# Side-chain substitutions in a minibinder against a *Mycobacteroides abscessus* recombinase family protein

Target sequence: MTRHEYTAVTYARTDHDDDPCCWQEIKNQQHDCRAAAKYLGIRVVADFVDVGRPGDGTDRPGLGELLTYSGQHQLDYAVVSSIDRLADKSSVMNELLFRLRQLGINVLMADYGTVIELVLPSDLEVLHGGDDEQS

Starting binder sequence: SDAEALISENNKKMPDKIDGFFPPEFQKVRHKHWKEMLEAAAKAIAEGKSADEIWEIFYKHLLEFSKEIAKIKEEAAKQ

Co-folded model of the target and the binder:
Amino acid sequence: MTRHEYTAVTYARTDHDDDPCCWQEIKNQQHDCRAAAKYLGIRVVADFVDVGRPGDGTDRPGLGELLTYSGQHQLDYAVVSSIDRLADKSSVMNELLFRLRQLGINVLMADYGTVIELVLPSDLEVLHGGDDEQS
Amino acid sequence: SDAEALISENNKKMPDKIDGFFPPEFQKVRHKHWKEMLEAAAKAIAEGKSADEIWEIFYKHLLEFSKEIAKIKEEAAKQ
Repeated sequence: MTRHEYTAVTYARTDHDDDPCCWQEIKNQQHDCRAAAKYLGIRVVADFVDVGRPGDGTDRPGLGELLTYSGQHQLDYAVVSSIDRLADKSSVMNELLFRLRQLGINVLMADYGTVIELVLPSDLEVLHGGDDEQS
Repeated sequence: SDAEALISENNKKMPDKIDGFFPPEFQKVRHKHWKEMLEAAAKAIAEGKSADEIWEIFYKHLLEFSKEIAKIKEEAAKQ
């Protein structure tokens, strides 16, 4: 009986910026994210973008703005069109999900078909790193 | 373990809520991968694997799902 008004931001990214269609690719990702959120009754409050920024590194100004915004606002979700838009290297993904979890944010993947809450290492740490199993 | 129950409980909330949003073929692929991902995670939990190891299982399944969906979308766009 908790919250019934979930909020989210979206994140869209391309690896390249040398294709005339890269901005259309961003718009398609944003559309997919916003459509899935709307269907689930989640209100999108801002969109963040990185063009020409690989997902295996940390040099992503749009992602940095998302994290700053998320620290200033109470949000429930960060929506991506597919999981590899957030990161395409496992170590980078783990760090990002940990940071988002500290902000109370779960990642929703529009292409998974349900903007399904990802079972994150932080969710598993509540079960493993919490006091239940190890105390 | 309670980990398996928590994962199952949280993930049951979402898969069927959005079924009407996607074509049946996407729904079928999504449900298949969801089930396989949950089963693999439950097995890993039962084997005492770490949270990081269980996350790697989830991540690999999610990448495989995204690739399959992208392939389906590409084939549909050629119609």

The target is a recombinase family protein from *Mycobacteroides abscessus*, possibly a single domain of it, and the binder is a helical design of 79 residues. The target's site centres on a strand-and-loop stretch from L108 to L120, bordered by a helix carrying A35, A36, Y39 and L40, a patch from I83 to N94, and a helix carrying L124 and L127.

All structures and outcomes here are computed predictions, with no experimental confirmation. Substitutions are always in the binder, and each mutant is built on the running best, initially the starting design, and compared with it.

## The binder's second, third and fourth helices

The first mutant, L to E at position 62 in helix 4, underperforms in silico and is dropped. A charge replaces a hydrophobic side chain, but neither design is placed reliably on the target, so contacts cannot explain the loss.

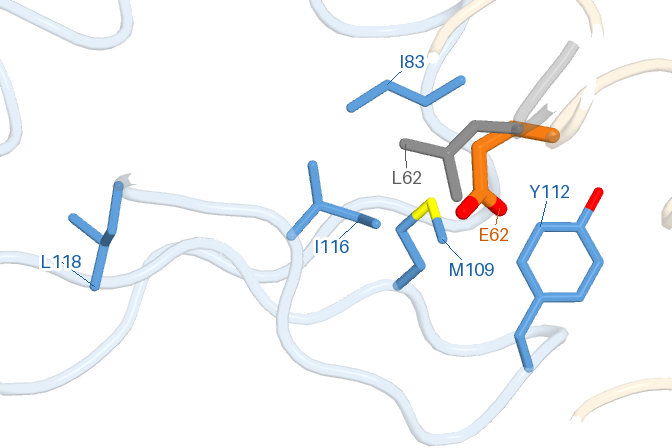
L to E at position 62, with the old side chain gray, the new one orange and target residues, including I83, M109 and Y112, blue. Only one of the repeated predictions is pictured each time, with dashes for its possible hydrogen bonds; a bond that most other predictions lack is treated as absent in the text.

I to S at position 18, in helix 2, leaves performance about level and is not kept. The side chain becomes small and polar, while the binder's placement stays uncertain.

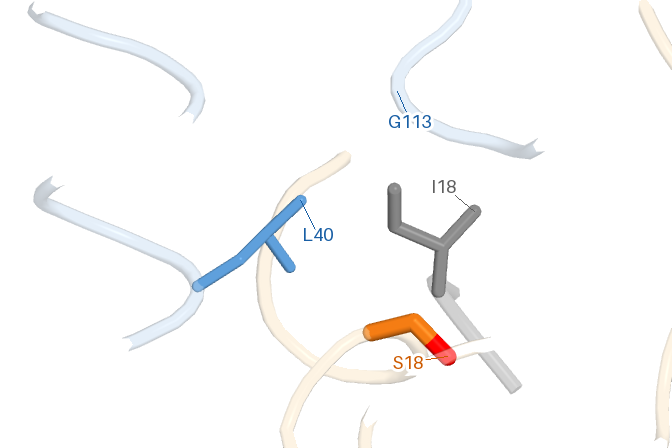
I to S at position 18 near target L40 and G113, with the old binder superposed on the new pose.

With W to L at position 34, in helix 3, the design underperforms in silico, so tryptophan stays. Losing the large ring might affect either the fold or the interface; without a dependable complex, the cause is unresolved.

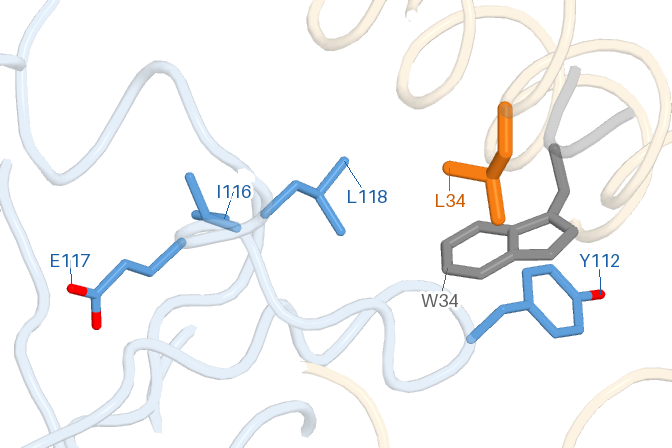
W to L at position 34, with target Y112, I116, E117 and L118.

I to L at position 54, in helix 4, also underperforms in silico and is discarded. Only the side chain's branching changes, and no trustworthy contacts show why that matters.

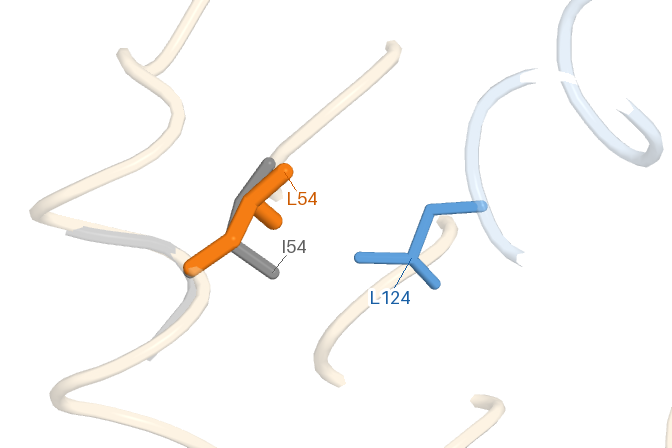
I to L at position 54 near target L124, with the old binder superposed on the new pose.

F to Q at position 58, a turn further along, makes little difference, and the start remains the running best. Neither the ring nor the amide gives a settled arrangement on the target.

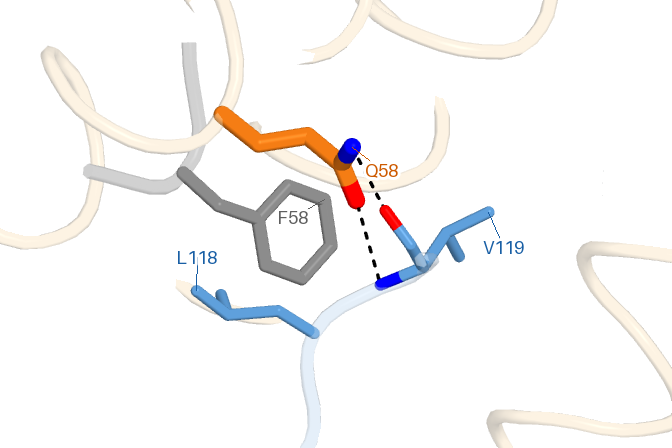
F to Q at position 58, with target L118 and V119.

P to F at position 15, in helix 2, outperforms the start by a wide margin in silico and becomes the running best. The binder now has a defined placement, with its F15 against target Y112 and T114. Proline lacks the backbone NH that a helix uses for hydrogen bonding, so the gain may reflect both a sounder helix and new aromatic packing.

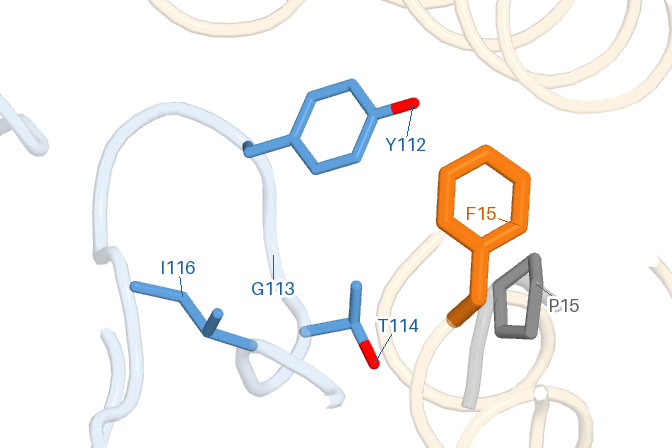
P to F at position 15, with target Y112, G113, T114 and I116.

## Around target Y39 and Y112

The next mutant combines N to M at position 11, M to Q at position 14 and F to V at position 21. It underperforms heavily in silico and is dropped. Beforehand, binder N11 hydrogen-bonds to target T114 and V115; binder M14 lies against target L40, Y77, T114 and V115; and binder F21 covers target A35, A36 and Y39. Afterwards the placement is unreliable, and the blame cannot be divided.

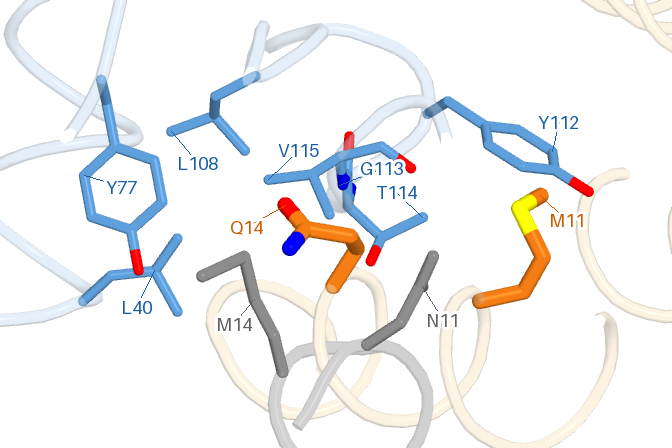
N to M at position 11 and M to Q at position 14, overlaid on the earlier pose, with target L40, Y77, T114 and V115.

Together, I to L at position 7, F to Y at position 15 and R to I at position 30 greatly underperform in silico, and none is kept. In the running best, binder I7 has no consistent partner, F15 meets target Y112 and T114, and binder R30 rests on target Y112 and hydrogen-bonds to its backbone. The mutant has no dependable placement. The added hydroxyl or the loss of arginine's hydrogen bond could be responsible, but neither is tested alone.

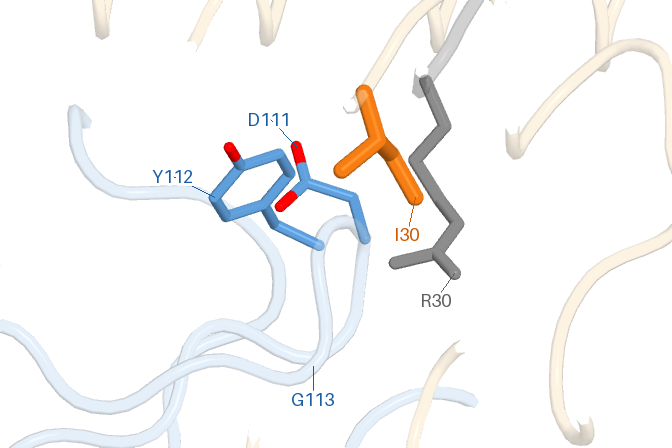
R to I at position 30, with target D111, Y112 and G113.

Another mutant carries I to K at position 18, R to A at position 30 and E to D at position 56. It too underperforms sharply in silico and is discarded. Binder I18 ordinarily sits against target Y39, L40 and G113, while binder R30 and E56 hydrogen-bond to target Y112 and S90, respectively. The mutant's placement is uncertain. A charge in a hydrophobic patch is a plausible cause, as are side chains too short to reach their partners.

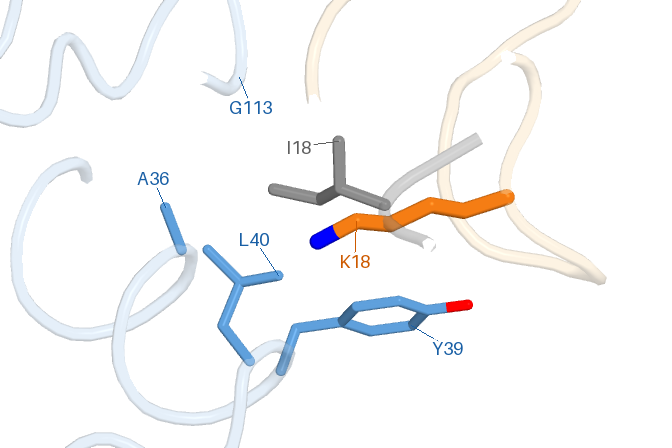
I to K at position 18, overlaid on the earlier pose, with target A36, Y39, L40 and G113.

F to M at position 21 strongly underperforms in silico, so phenylalanine stays. Methionine still reaches target A36 and Y39 but loses A35, and contacts shift elsewhere. A flexible chain apparently covers this helix face less well than a flat ring.

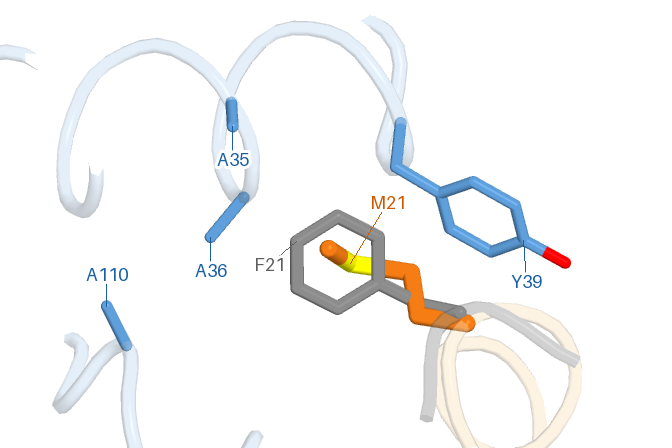
F to M at position 21, with target A35, A36 and Y39.

On its own, F to V at position 21 underperforms by a large margin in silico and is also dropped. Valine retains only target Y39. Both replacements are hydrophobic, which suggests that size and shape matter here: the target's small alanines leave room that a ring can fill.

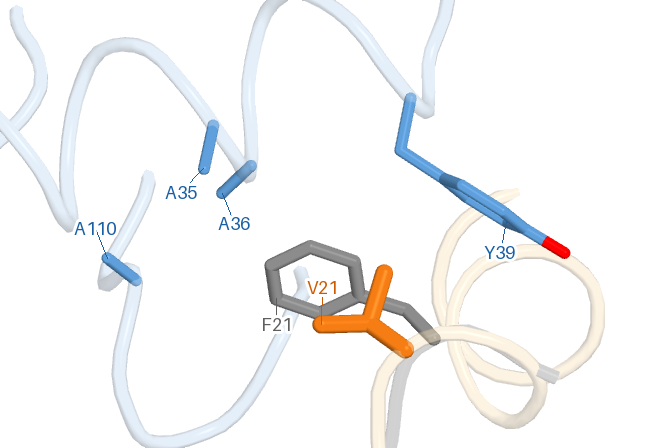
F to V at position 21, with target A35, A36 and Y39.

## The face of binder helix 4

W to N at position 55 far outperforms the running best in silico and is carried forward. Tryptophan hydrogen-bonds to target S90 and lies against M93, N94, L97 and L118. Asparagine instead touches target N94 and V119 and hydrogen-bonds to the V119 backbone. Elsewhere, binder D2, L6 and S8 gain contacts with target L127, L124 and E117, respectively, while binder N11 and K17 lose hydrogen bonds. A small amide may let the binder settle more favorably than a bulky ring allows.

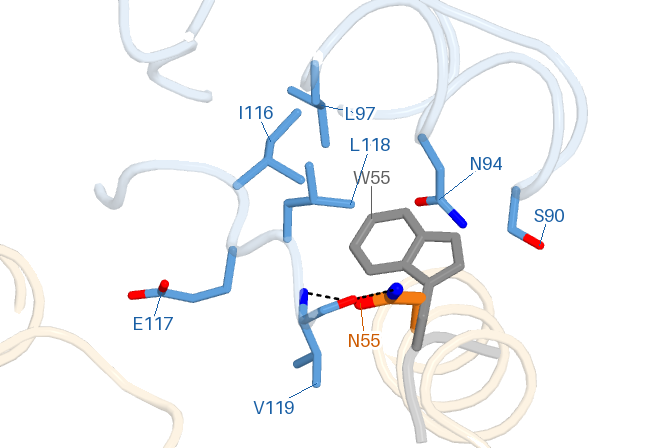
W to N at position 55, with target S90, N94, L97, L118 and V119.

L to F at position 62 roughly matches the running best and is not adopted. Either side chain rests against target I83, M109 and Y112, although the mutant loses the contacts of binder D2 and L6 with target L127 and L124.

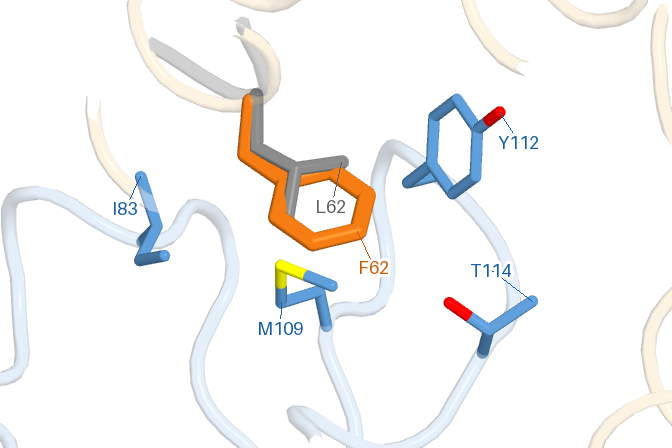
L to F at position 62, with target I83, M109 and Y112.

A mutant joining F to I at position 26, L to F at position 62 and F to A at position 65 outperforms in silico, becoming the running best. Binder position 26, previously without a regular partner, now grazes target D111, and position 62 keeps its neighbors. Binder A65 retains target Y112 but gives up D111, which binder I69 now meets. Binder W34 also gains packing on target T114, and binder Y59 a hydrogen bond to the target K89 backbone. Reduced bulk near target D111 may help, but no single substitution can be credited.

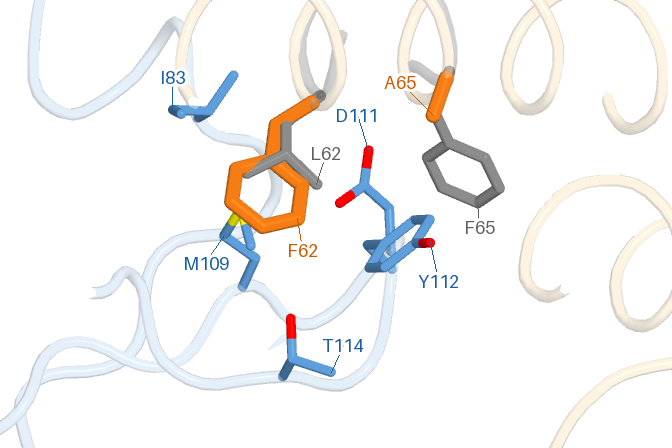
L to F at position 62 and F to A at position 65, with target I83, M109, D111 and Y112.

Y to Q at position 59 comes out about even, and tyrosine is retained. Tyrosine spreads across the target's I83 to M93 patch, hydrogen-bonding to the backbone of A87, D88 and K89. Glutamine keeps target I83 and M93 and hydrogen-bonds to N94. Rearrangements elsewhere may compensate, so a well-connected residue is not necessarily indispensable.

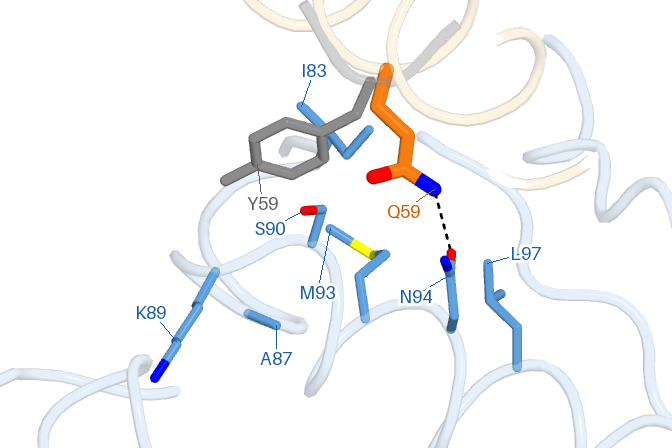
Y to Q at position 59, with target I83, A87, K89, M93 and N94.

F to L at position 62 has no appreciable effect, so phenylalanine remains. Contacts with target I83, M109 and Y112 persist. This points to position 26, position 65 or both as the source of the earlier combined gain.

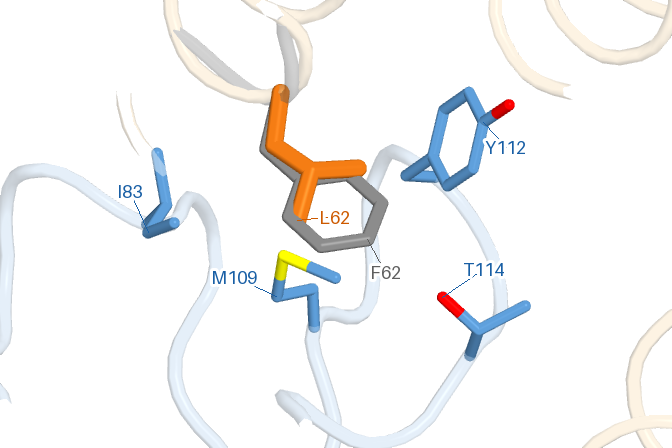
F to L at position 62, with target I83, M109 and Y112.

## The target's flanking helices

L to F at position 6, in helix 1, performs on a par with the running best and is not kept. The ring adds target D123 and L124 to leucine's partners, V119 and L127, while binder F58 loses touch with target E117. The broader packing brings no predicted benefit.

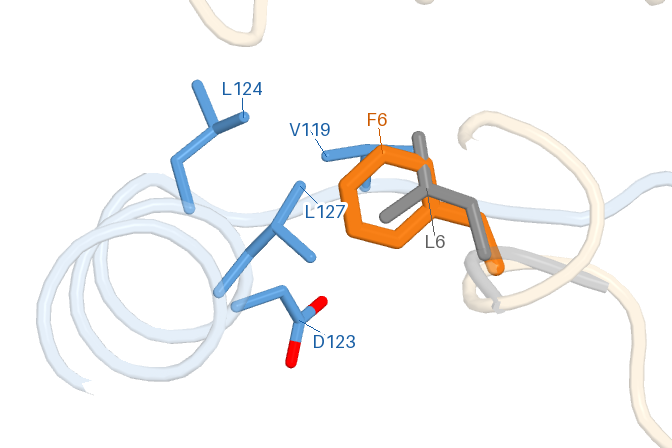
L to F at position 6, with target V119, D123, L124 and L127.

Little changes with I to M at position 18, and isoleucine stays. Both side chains contact target Y39, L40 and G113, and binder K17 gains a backbone hydrogen bond to target Y39. The patch seems to accept either medium-sized hydrophobic residue.

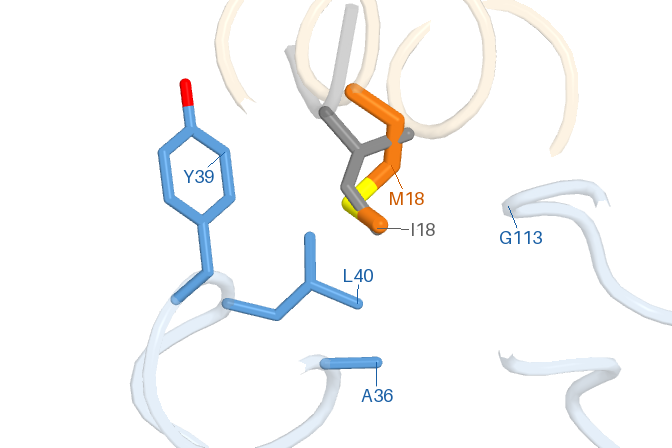
I to M at position 18, with target A36, Y39, L40 and G113.

## The whole interface

The overall best design far outperforms the start in silico and has a confidently predicted interface. It carries P to F at position 15, F to I at position 26, W to N at position 55, L to F at position 62 and F to A at position 65.

Its sequence: SDAEALISENNKKMFDKIDGFFPPEIQKVRHKHWKEMLEAAAKAIAEGKSADEINEIFYKHFLEASKEIAKIKEEAAKQ

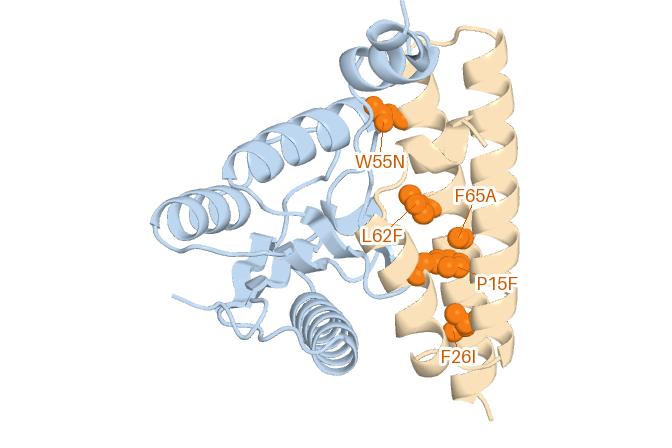
The final complex, with the target pale blue, the binder pale orange and side chains that differ from the start as orange spheres.

On binder helix 2, the predictions favor phenylalanine at position 15, against target Y112 and T114, and at position 21, across target A35, A36 and Y39. Between them, isoleucine or methionine serves at position 18. On helix 4 they favor asparagine over tryptophan at position 55, reaching the target V119 backbone, and leucine or phenylalanine at position 62. Smaller side chains at positions 26 and 65 are favored as a pair, while positions 6 and 59 tolerate the alternatives tried.

The predictions argue against proline at binder position 15 and methionine or valine at 21. Glutamate at 62 and leucine at 34 or 54 are also disfavored, though tested only in a design with no reliable placement. Binder N11, M14, R30 and E56 look worth preserving for their modelled contacts, but their individual importance is unresolved because they change only in combinations.